# Reshaping a minibinder against a GIY-YIG domain protein

The surface covered by the binder combined an exposed strand, lined with tyrosines and aliphatic side chains, with neighbouring helices bearing charged and aromatic residues. It belonged to a bacterial GIY-YIG domain-containing protein, and the binder was a miniprotein of 64 residues.

Target sequence: MFYIYVLESLKNDSLYIGWTTDLKKRLQEHNQGLNLSTKRHKPWKLIYYEACLNKKDAARREKWLKSTHGWRMFKARIREYVHEKSKDLNRNSTTG

Starting binder: QVFEYYSLYIAVWPNDDGSFRVEVRDAVYSPDDDDFPEEYLLEAKTAKSEEELEKFLEKYEKLV

Structure prediction before any mutation:
Amino acid sequence: MFYIYVLESLKNDSLYIGWTTDLKKRLQEHNQGLNLSTKRHKPWKLIYYEACLNKKDAARREKWLKSTHGWRMFKARIREYVHEKSKDLNRNSTTG
Amino acid sequence: QVFEYYSLYIAVWPNDDGSFRVEVRDAVYSPDDDDFPEEYLLEAKTAKSEEELEKFLEKYEKLV
């Protein structure tokens, strides 16, 4: 299974998008400082990921996310969802 | 022209209480506009723990 994941730096609000076939190992590497692109702003929090069943679909999704339009749309969706969750909404119905 | 949907994916959002919102989604790309896929929410559930989340992911991995 292919993963596209989004990290948010706990030091600043920077975002990192990556892809991997082993999400747990990759997250450990980022927070252990083993990736030069993410070492300076560790620790990192996993805020979102997508599990793609098909390798071709994962590659298409990554290409879209790296495009100017795809990145902008994706970032707006992530920001809106995270903001909504952090509003301390009082929900005692079907979601836990 | 007939286009097939090949971009089934599972979106996961960690919640503050340690649970996870899990969404089964389909992203439909058109030949004229690969930059703006239409996305459809097929199913949404809350996984109460990381163990429950892993079971969901394994279930869908077997559907390949």

Every structure and outcome below was computed, and none was confirmed by experiment. Each variant was made from the incumbent, the best design up to that point. Residues belong to the binder unless identified as the target's.

## Variant 1

Tyr6 was changed to Phe, Leu8 to Trp and Ala27 to Met. Leu8 had rested against target Leu53, while Tyr6 and Ala27 had only grazed target Asp57 and Arg61, respectively. Predicted affinity fell, and the starting design remained the incumbent.

Met27 settled against target Arg61, but Trp8 made only glancing contacts, Phe6 made no steady one, and Asp35 left target His69. The bulky indole may have fitted poorly, although its effect was not isolated.

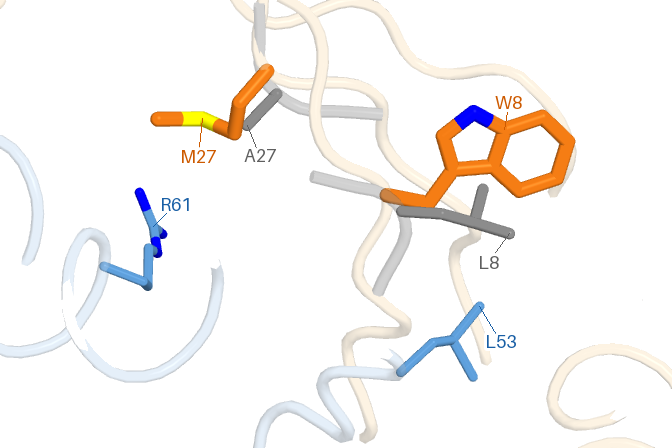
Leu8 to Trp and Ala27 to Met are shown near target Leu53 and Arg61, with old side chains gray, new ones orange and target residues blue. Only one of the repeated predictions is pictured each time, with dashes for its possible hydrogen bonds; the text follows the consensus of the predictions, so the two can differ.

## Variant 2

Tyr9 to Phe was paired with Trp13 to Ile. Tyr9 had touched target Glu50, Cys52 and Arg61, hydrogen-bonding to the last, and Trp13 had covered target Tyr48, Ile78 and Tyr81. Modelled binding was preserved, and the incumbent stayed.

Phe9 lost the hydrogen bond and the contact with target Glu50. Ile13 reached the same hydrophobic patch as tryptophan, and Asn15 met target Tyr81, so losses and gains may have balanced.

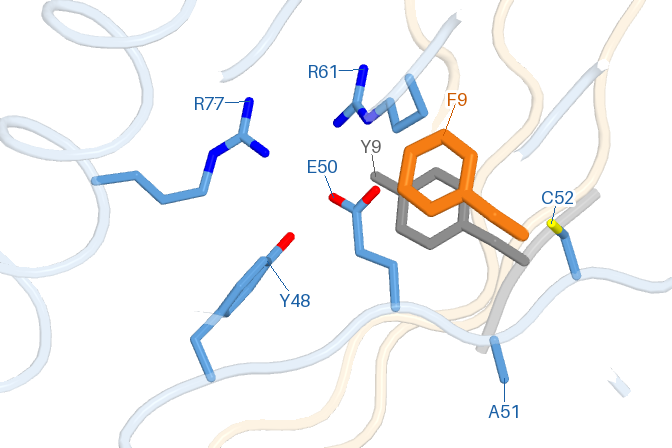
Tyr9 to Phe is shown with target Glu50, Cys52 and Arg61.

## Variant 3

In the binder's helix, Glu54 was changed to Met and Tyr60 to Asp. Glu54 had formed a salt bridge with target Lys24, and Tyr60 had leaned on target Leu53. The pair made for a worse predicted binder and was discarded.

Neither new residue held a steady contact. Methionine cannot form a salt bridge, and aspartate is a poor partner for leucine, so either change could have been responsible.

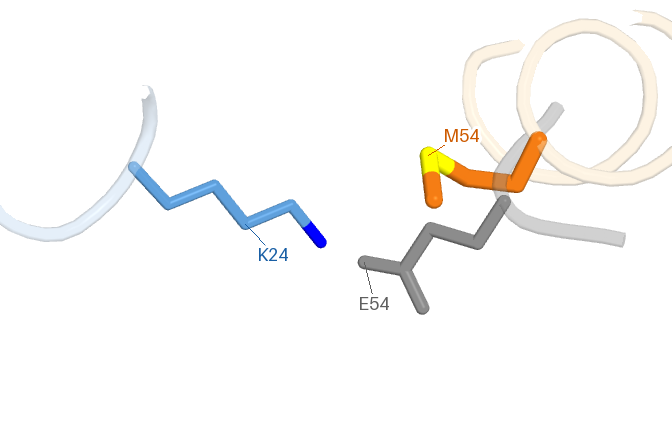
Glu54 to Met is shown with target Lys24.

## Variant 4

Trp13 to Gln and Glu54 to Asp altered the residues facing the target's hydrophobic patch and its Lys24, respectively. The variant was predicted to underperform the incumbent and was dropped.

Gln13 kept target Tyr48 and Tyr81 but lost target Ile78. Asp54 retained the negative charge without the salt bridge, probably because it was too short.

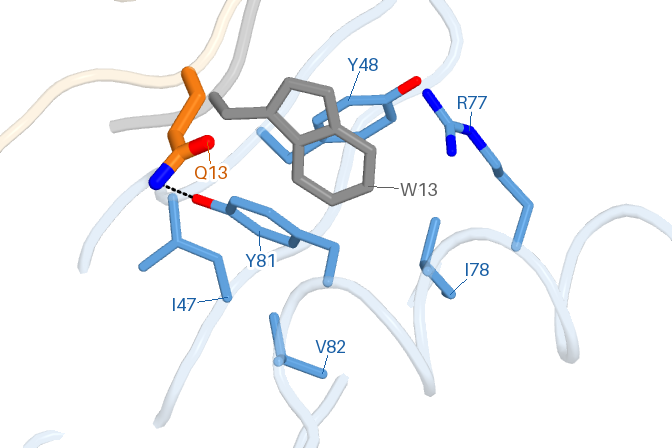
Trp13 to Gln is shown among target Tyr48, Ile78 and Tyr81.

## Variant 5

Tyr5 was changed to Asp, Tyr60 to Trp and Glu61 to Lys. Tyr5 had lacked a stable partner, whereas Tyr60 had touched target Leu53 and Glu61 target Met1. Computed affinity rose, and this variant became the incumbent.

Asp5 formed a salt bridge with target Arg60. Trp60 spread across target Met1, Ala51 and Leu53, and Lys61 touched target Met1 and Leu53. Together these gains apparently outweighed losses elsewhere, including a salt bridge from Glu39 to target Arg77.

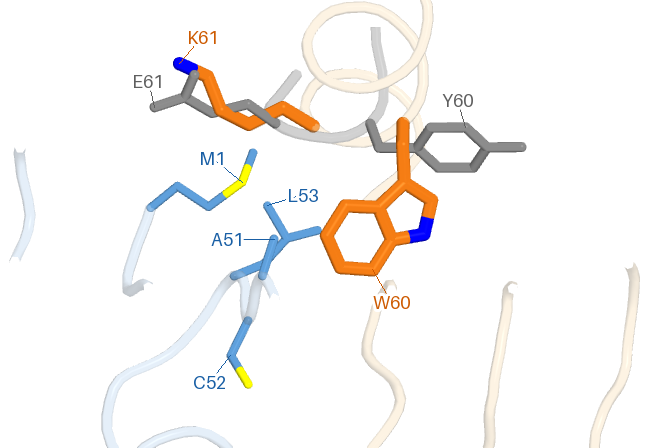
Tyr60 to Trp and Glu61 to Lys are shown beside target Met1, Ala51 and Leu53.

## Variant 6

Ile10 to Val accompanied Trp13 to Ile. Ile10 had shared a backbone hydrogen bond with target Ala51, and Trp13 in this incumbent had contacted target Tyr48, Phe74, Arg77, Ile78 and Tyr81. Predicted binding improved, and both changes were carried forward.

Val10 kept the backbone bond, Ile13 held target Tyr48, Ile78 and Tyr81, and Asn15 gained target Lys85, while Trp60 lost target Ala51. These contacts did not clearly explain the improvement.

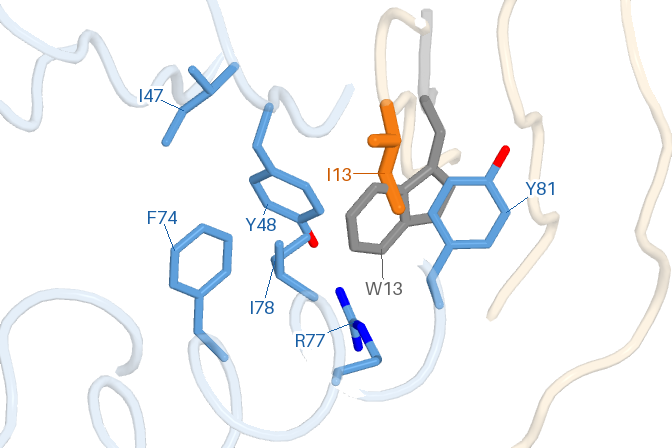
Trp13 to Ile is shown with target Tyr48, Phe74, Arg77, Ile78 and Tyr81.

## Variant 7

Glu39 was changed to Tyr, Glu54 to Asp and Leu57 to Met. The glutamates had formed salt bridges with target Arg61 and Lys24, respectively, and Leu57 had brushed target Met1, Tyr49 and Ala51. The result was a worse binder in the model, and it was not kept.

Tyr39 hydrogen-bonded to target Arg61 and lay against target Arg77, but both salt bridges disappeared, as did the bond from Tyr9 to target Arg61. The new contacts probably could not replace the charge pairs.

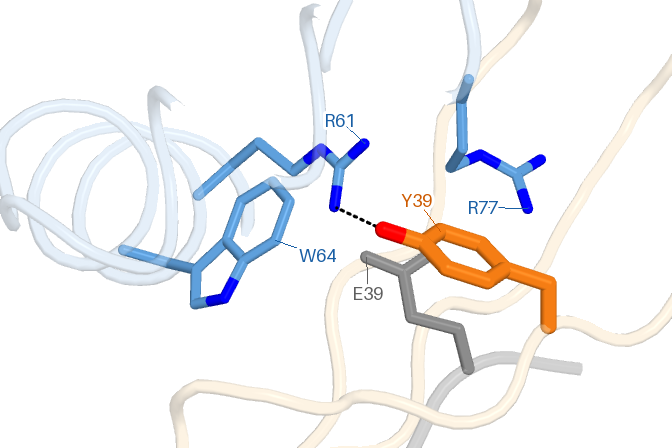
Glu39 to Tyr is shown near target Arg61, Trp64 and Arg77.

## Variant 8

Asp16 to Glu was combined with Lys61 to Gln. Asp16 had paired with target Lys45, and Lys61 had lain along target Met1 and Leu53. The variant was predicted to match the incumbent, which was retained.

Both sets of contacts survived. Position 61 therefore seemed to need a side chain that could lie along the surface more than it needed a positive charge.

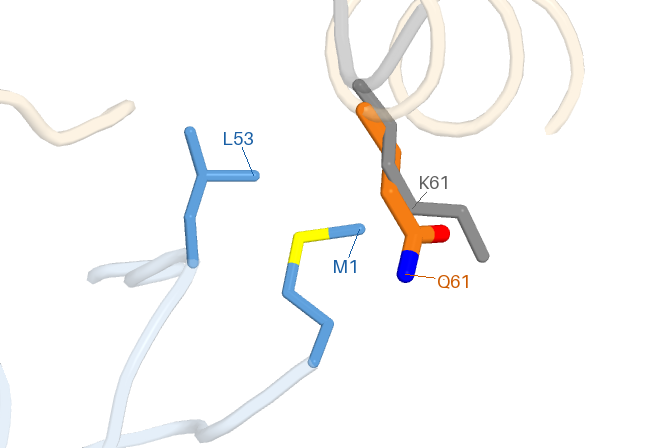
Lys61 to Gln is shown with target Met1 and Leu53.

## Variant 9

The binder's Leu8 and Leu53 were each changed to Phe. They had made only faint contact with target Asp57 and Tyr49, respectively. Expected affinity fell, and the incumbent stood.

Phe53 pressed against target Tyr49 and Phe8 remained peripheral, but Glu54 lost its salt bridge to target Lys24. The larger ring at position 53 may have displaced the binder's helix.

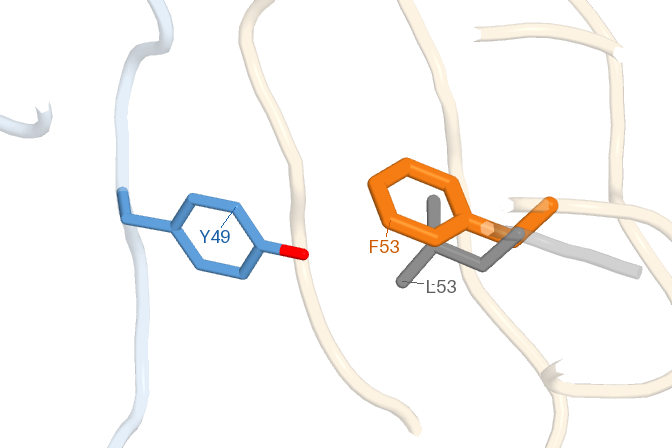
Binder Leu53 to Phe is shown beside target Tyr49.

## Variant 10

Tyr6 was changed to Glu, Asp17 to Pro and Arg25 to Lys. Tyr6 had skimmed target Asp57 and Asp17 target Lys85, while Arg25 had rested on target Arg77 despite their like charges. Modelled binding was impaired, and the changes were dropped.

Glu6 and Lys25 each sat near a like charge, and Pro17 had no steady partner. Asn15 lost target Lys85 and Asp16 lost target Lys45, suggesting that proline had disturbed the loop.

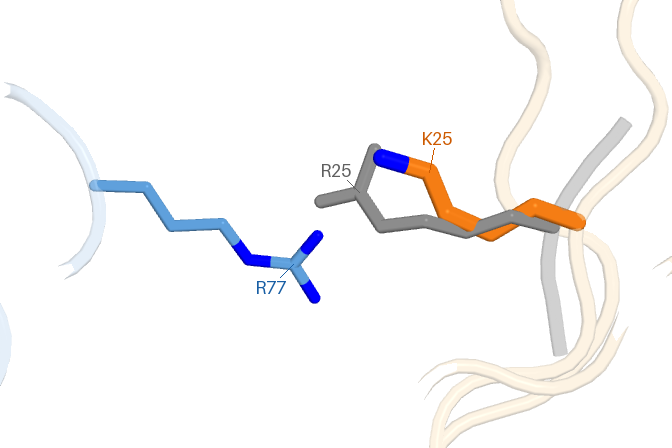
Arg25 to Lys is shown with target Arg77.

## Variant 11

Leu8 was changed to Met, Asn15 to Ile and Tyr29 to Leu. Leu8 had grazed target Asp57, and Tyr29 had lain against target Arg60. Asn15 had touched target Tyr81 and Lys85, hydrogen-bonding to the tyrosine. The changes made for a worse predicted binder and were set aside.

Met8 stayed marginal and Leu29 still met target Arg60, but Ile15 lost both the hydrogen bond and target Lys85. A polar side chain may suit position 15 better.

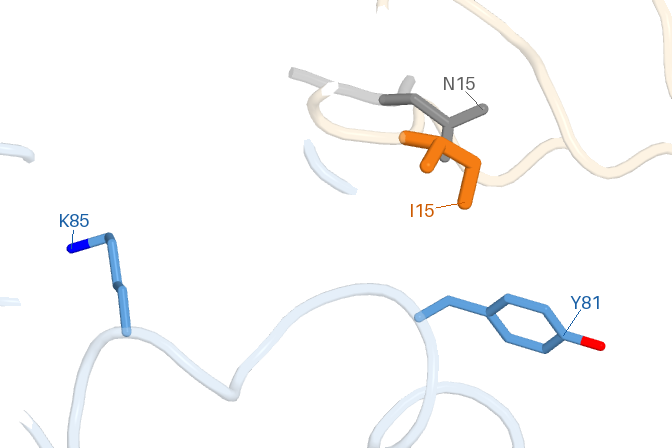
Asn15 to Ile is shown near target Tyr81 and Lys85.

## Variant 12

Tyr6 to Asn came with Pro14 to Lys. Tyr6 had brushed target Asp57, and Pro14 had sat against target Leu46 and Ile47. In the prediction this binder matched the incumbent and did not replace it.

Lys14, which has the amide hydrogen that proline lacks, formed a backbone hydrogen bond with target Ile47. That gain may have been offset, because Asn15 lost its hydrogen bond, and Asp16 and Glu50 lost their salt bridges to target Lys45 and Lys24.

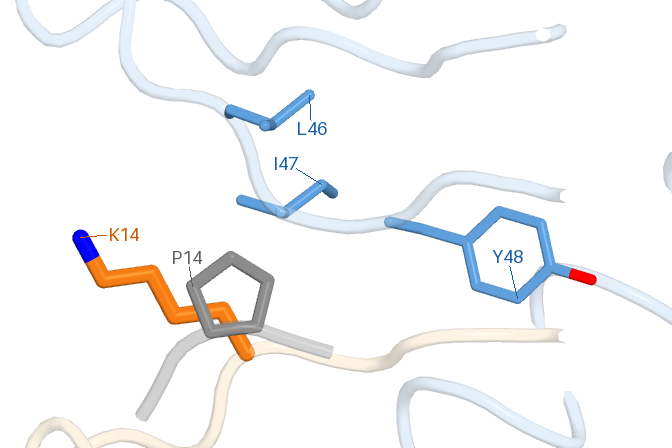
Pro14 to Lys is shown alongside target Leu46, Ile47 and Tyr48.

## Variant 13

Tyr6, at the fringe of target Asp57, was changed to Ser, and Arg25, against target Arg77, to Lys. Computed affinity stayed level, leaving the incumbent in place.

Ser6 made only light contacts, and Lys25 remained near target Arg77 without resting on it. Since lysine was tolerated here, the decline in variant 10 more likely arose from Glu6 or Pro17.

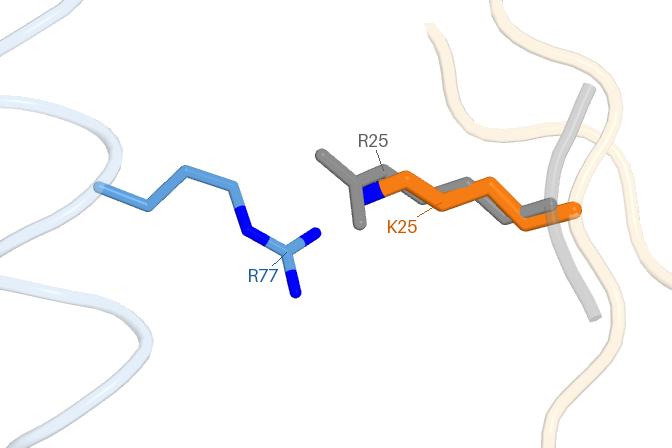
Arg25 to Lys is shown next to target Arg77.

## Variant 14

Ser7 was changed to Ala and Phe36 to Leu. Ser7 had touched and hydrogen-bonded to target Asp57, and Phe36 had leaned on target His69. Predicted binding was preserved, and the incumbent was kept.

Ala7 contacted target Asp57 and Arg61, and Leu36 still met target His69. Neither the serine hydroxyl nor the aromatic ring seemed essential.

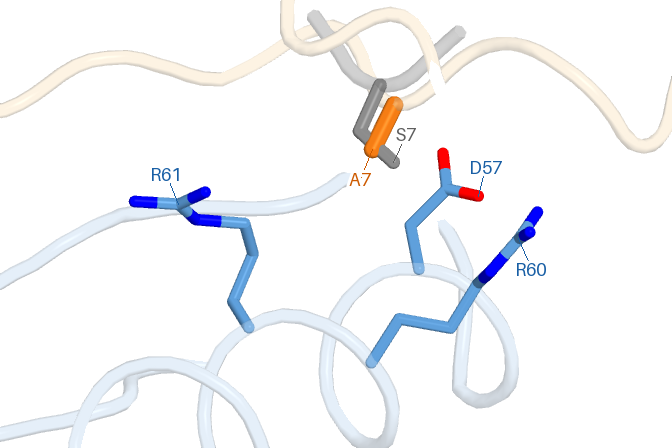
Ser7 to Ala is shown with target Asp57, Arg60 and Arg61.

## Variant 15

Ser7 to His and Leu8 to Trp altered neighbours that had, respectively, hydrogen-bonded to and grazed target Asp57. They made for a worse binder in the model and were discarded.

His7 kept the hydrogen bond and added target Cys52 and Arg61, whereas Trp8 found no stable contact. The contacts alone did not explain the decline, but every variant with Trp, Phe or Met at position 8 had fared worse, always alongside other changes.

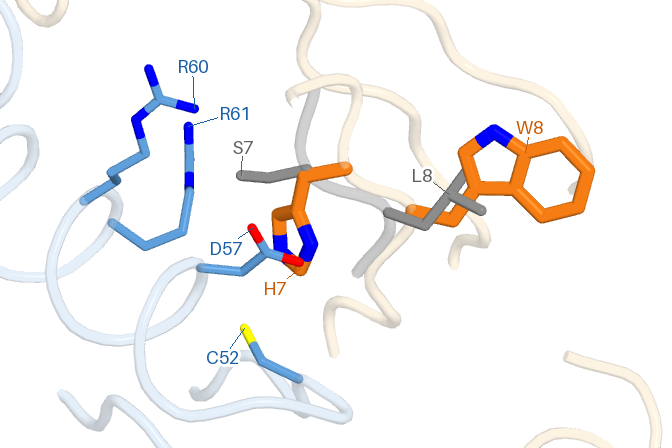
Ser7 to His and Leu8 to Trp are shown near target Cys52, Asp57 and Arg61.

## Variant 16

Leu8 was changed to Pro and Phe36 to Leu. Leu8 had lightly touched target Asp57, and Phe36 had rested on target His69. The variant was predicted to outbind the incumbent and replaced it.

Pro8 skimmed target Ala51, Cys52, Leu53 and Asp57. Leu36 moved onto target Trp64, to which Glu39 now hydrogen-bonded, while Asp34 met target Arg60 and Asp35 formed a salt bridge with target Lys63. Leu36 had brought no gain alongside Ala7, so proline, alone or with Leu36, may have helped reseat this loop.

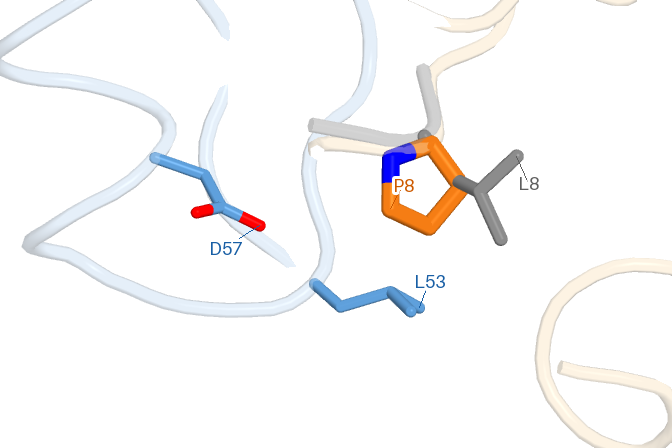
Leu8 to Pro is shown with target Leu53 and Asp57.

## The final design

Variant 16 was the best overall and was predicted to bind far better than the starting design. It carried Tyr5 to Asp, Leu8 to Pro, Ile10 to Val, Trp13 to Ile, Phe36 to Leu, Tyr60 to Trp and Glu61 to Lys.

Final binder: QVFEDYSPYVAVIPNDDGSFRVEVRDAVYSPDDDDLPEEYLLEAKTAKSEEELEKFLEKWKKLV

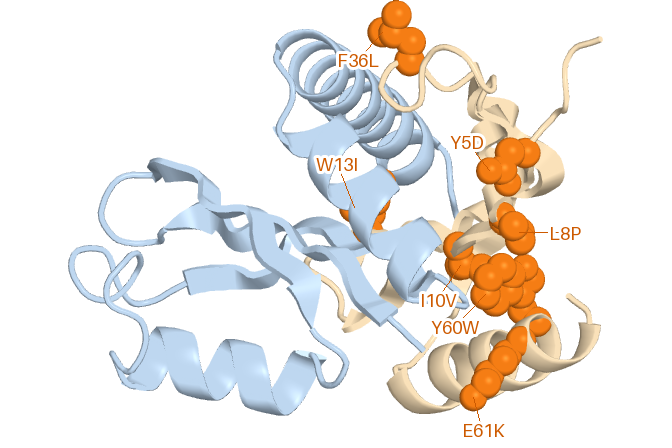
The final complex is shown with the target pale blue, the binder pale orange and the side chains that differ from the start as orange spheres.

## What this target wants from a binder

The predictions favored a binder strand paired with the target's own, through backbone hydrogen bonds from positions 10 and 12 to target Ala51 and Tyr49. Beside that pairing, they favored a hydrophobic residue at position 13, where isoleucine sufficed to cover target Tyr48, Ile78 and Tyr81, and a polar one such as asparagine at 15. At the end of the binder's helix, a large aromatic at 60 and a long side chain at 61 suited target Met1 and Leu53. Proline at 8 was favored together with leucine at 36, which lay against target Trp64.

Around this core, the predictions favored acidic side chains facing the target's basic ones: Asp5 and Asp34 for target Arg60, Asp35 for target Lys63, Glu39 for target Arg61 and Glu54 for target Lys24.

The disfavored variants shortened or neutralized Glu54, or placed Trp, Phe or Met at 8, glutamine at 13, isoleucine at 15, proline at 17, tyrosine at 39, phenylalanine at 53 or aspartate at 60. Because every variant combined changes, these preferences remained inferences about the individual positions.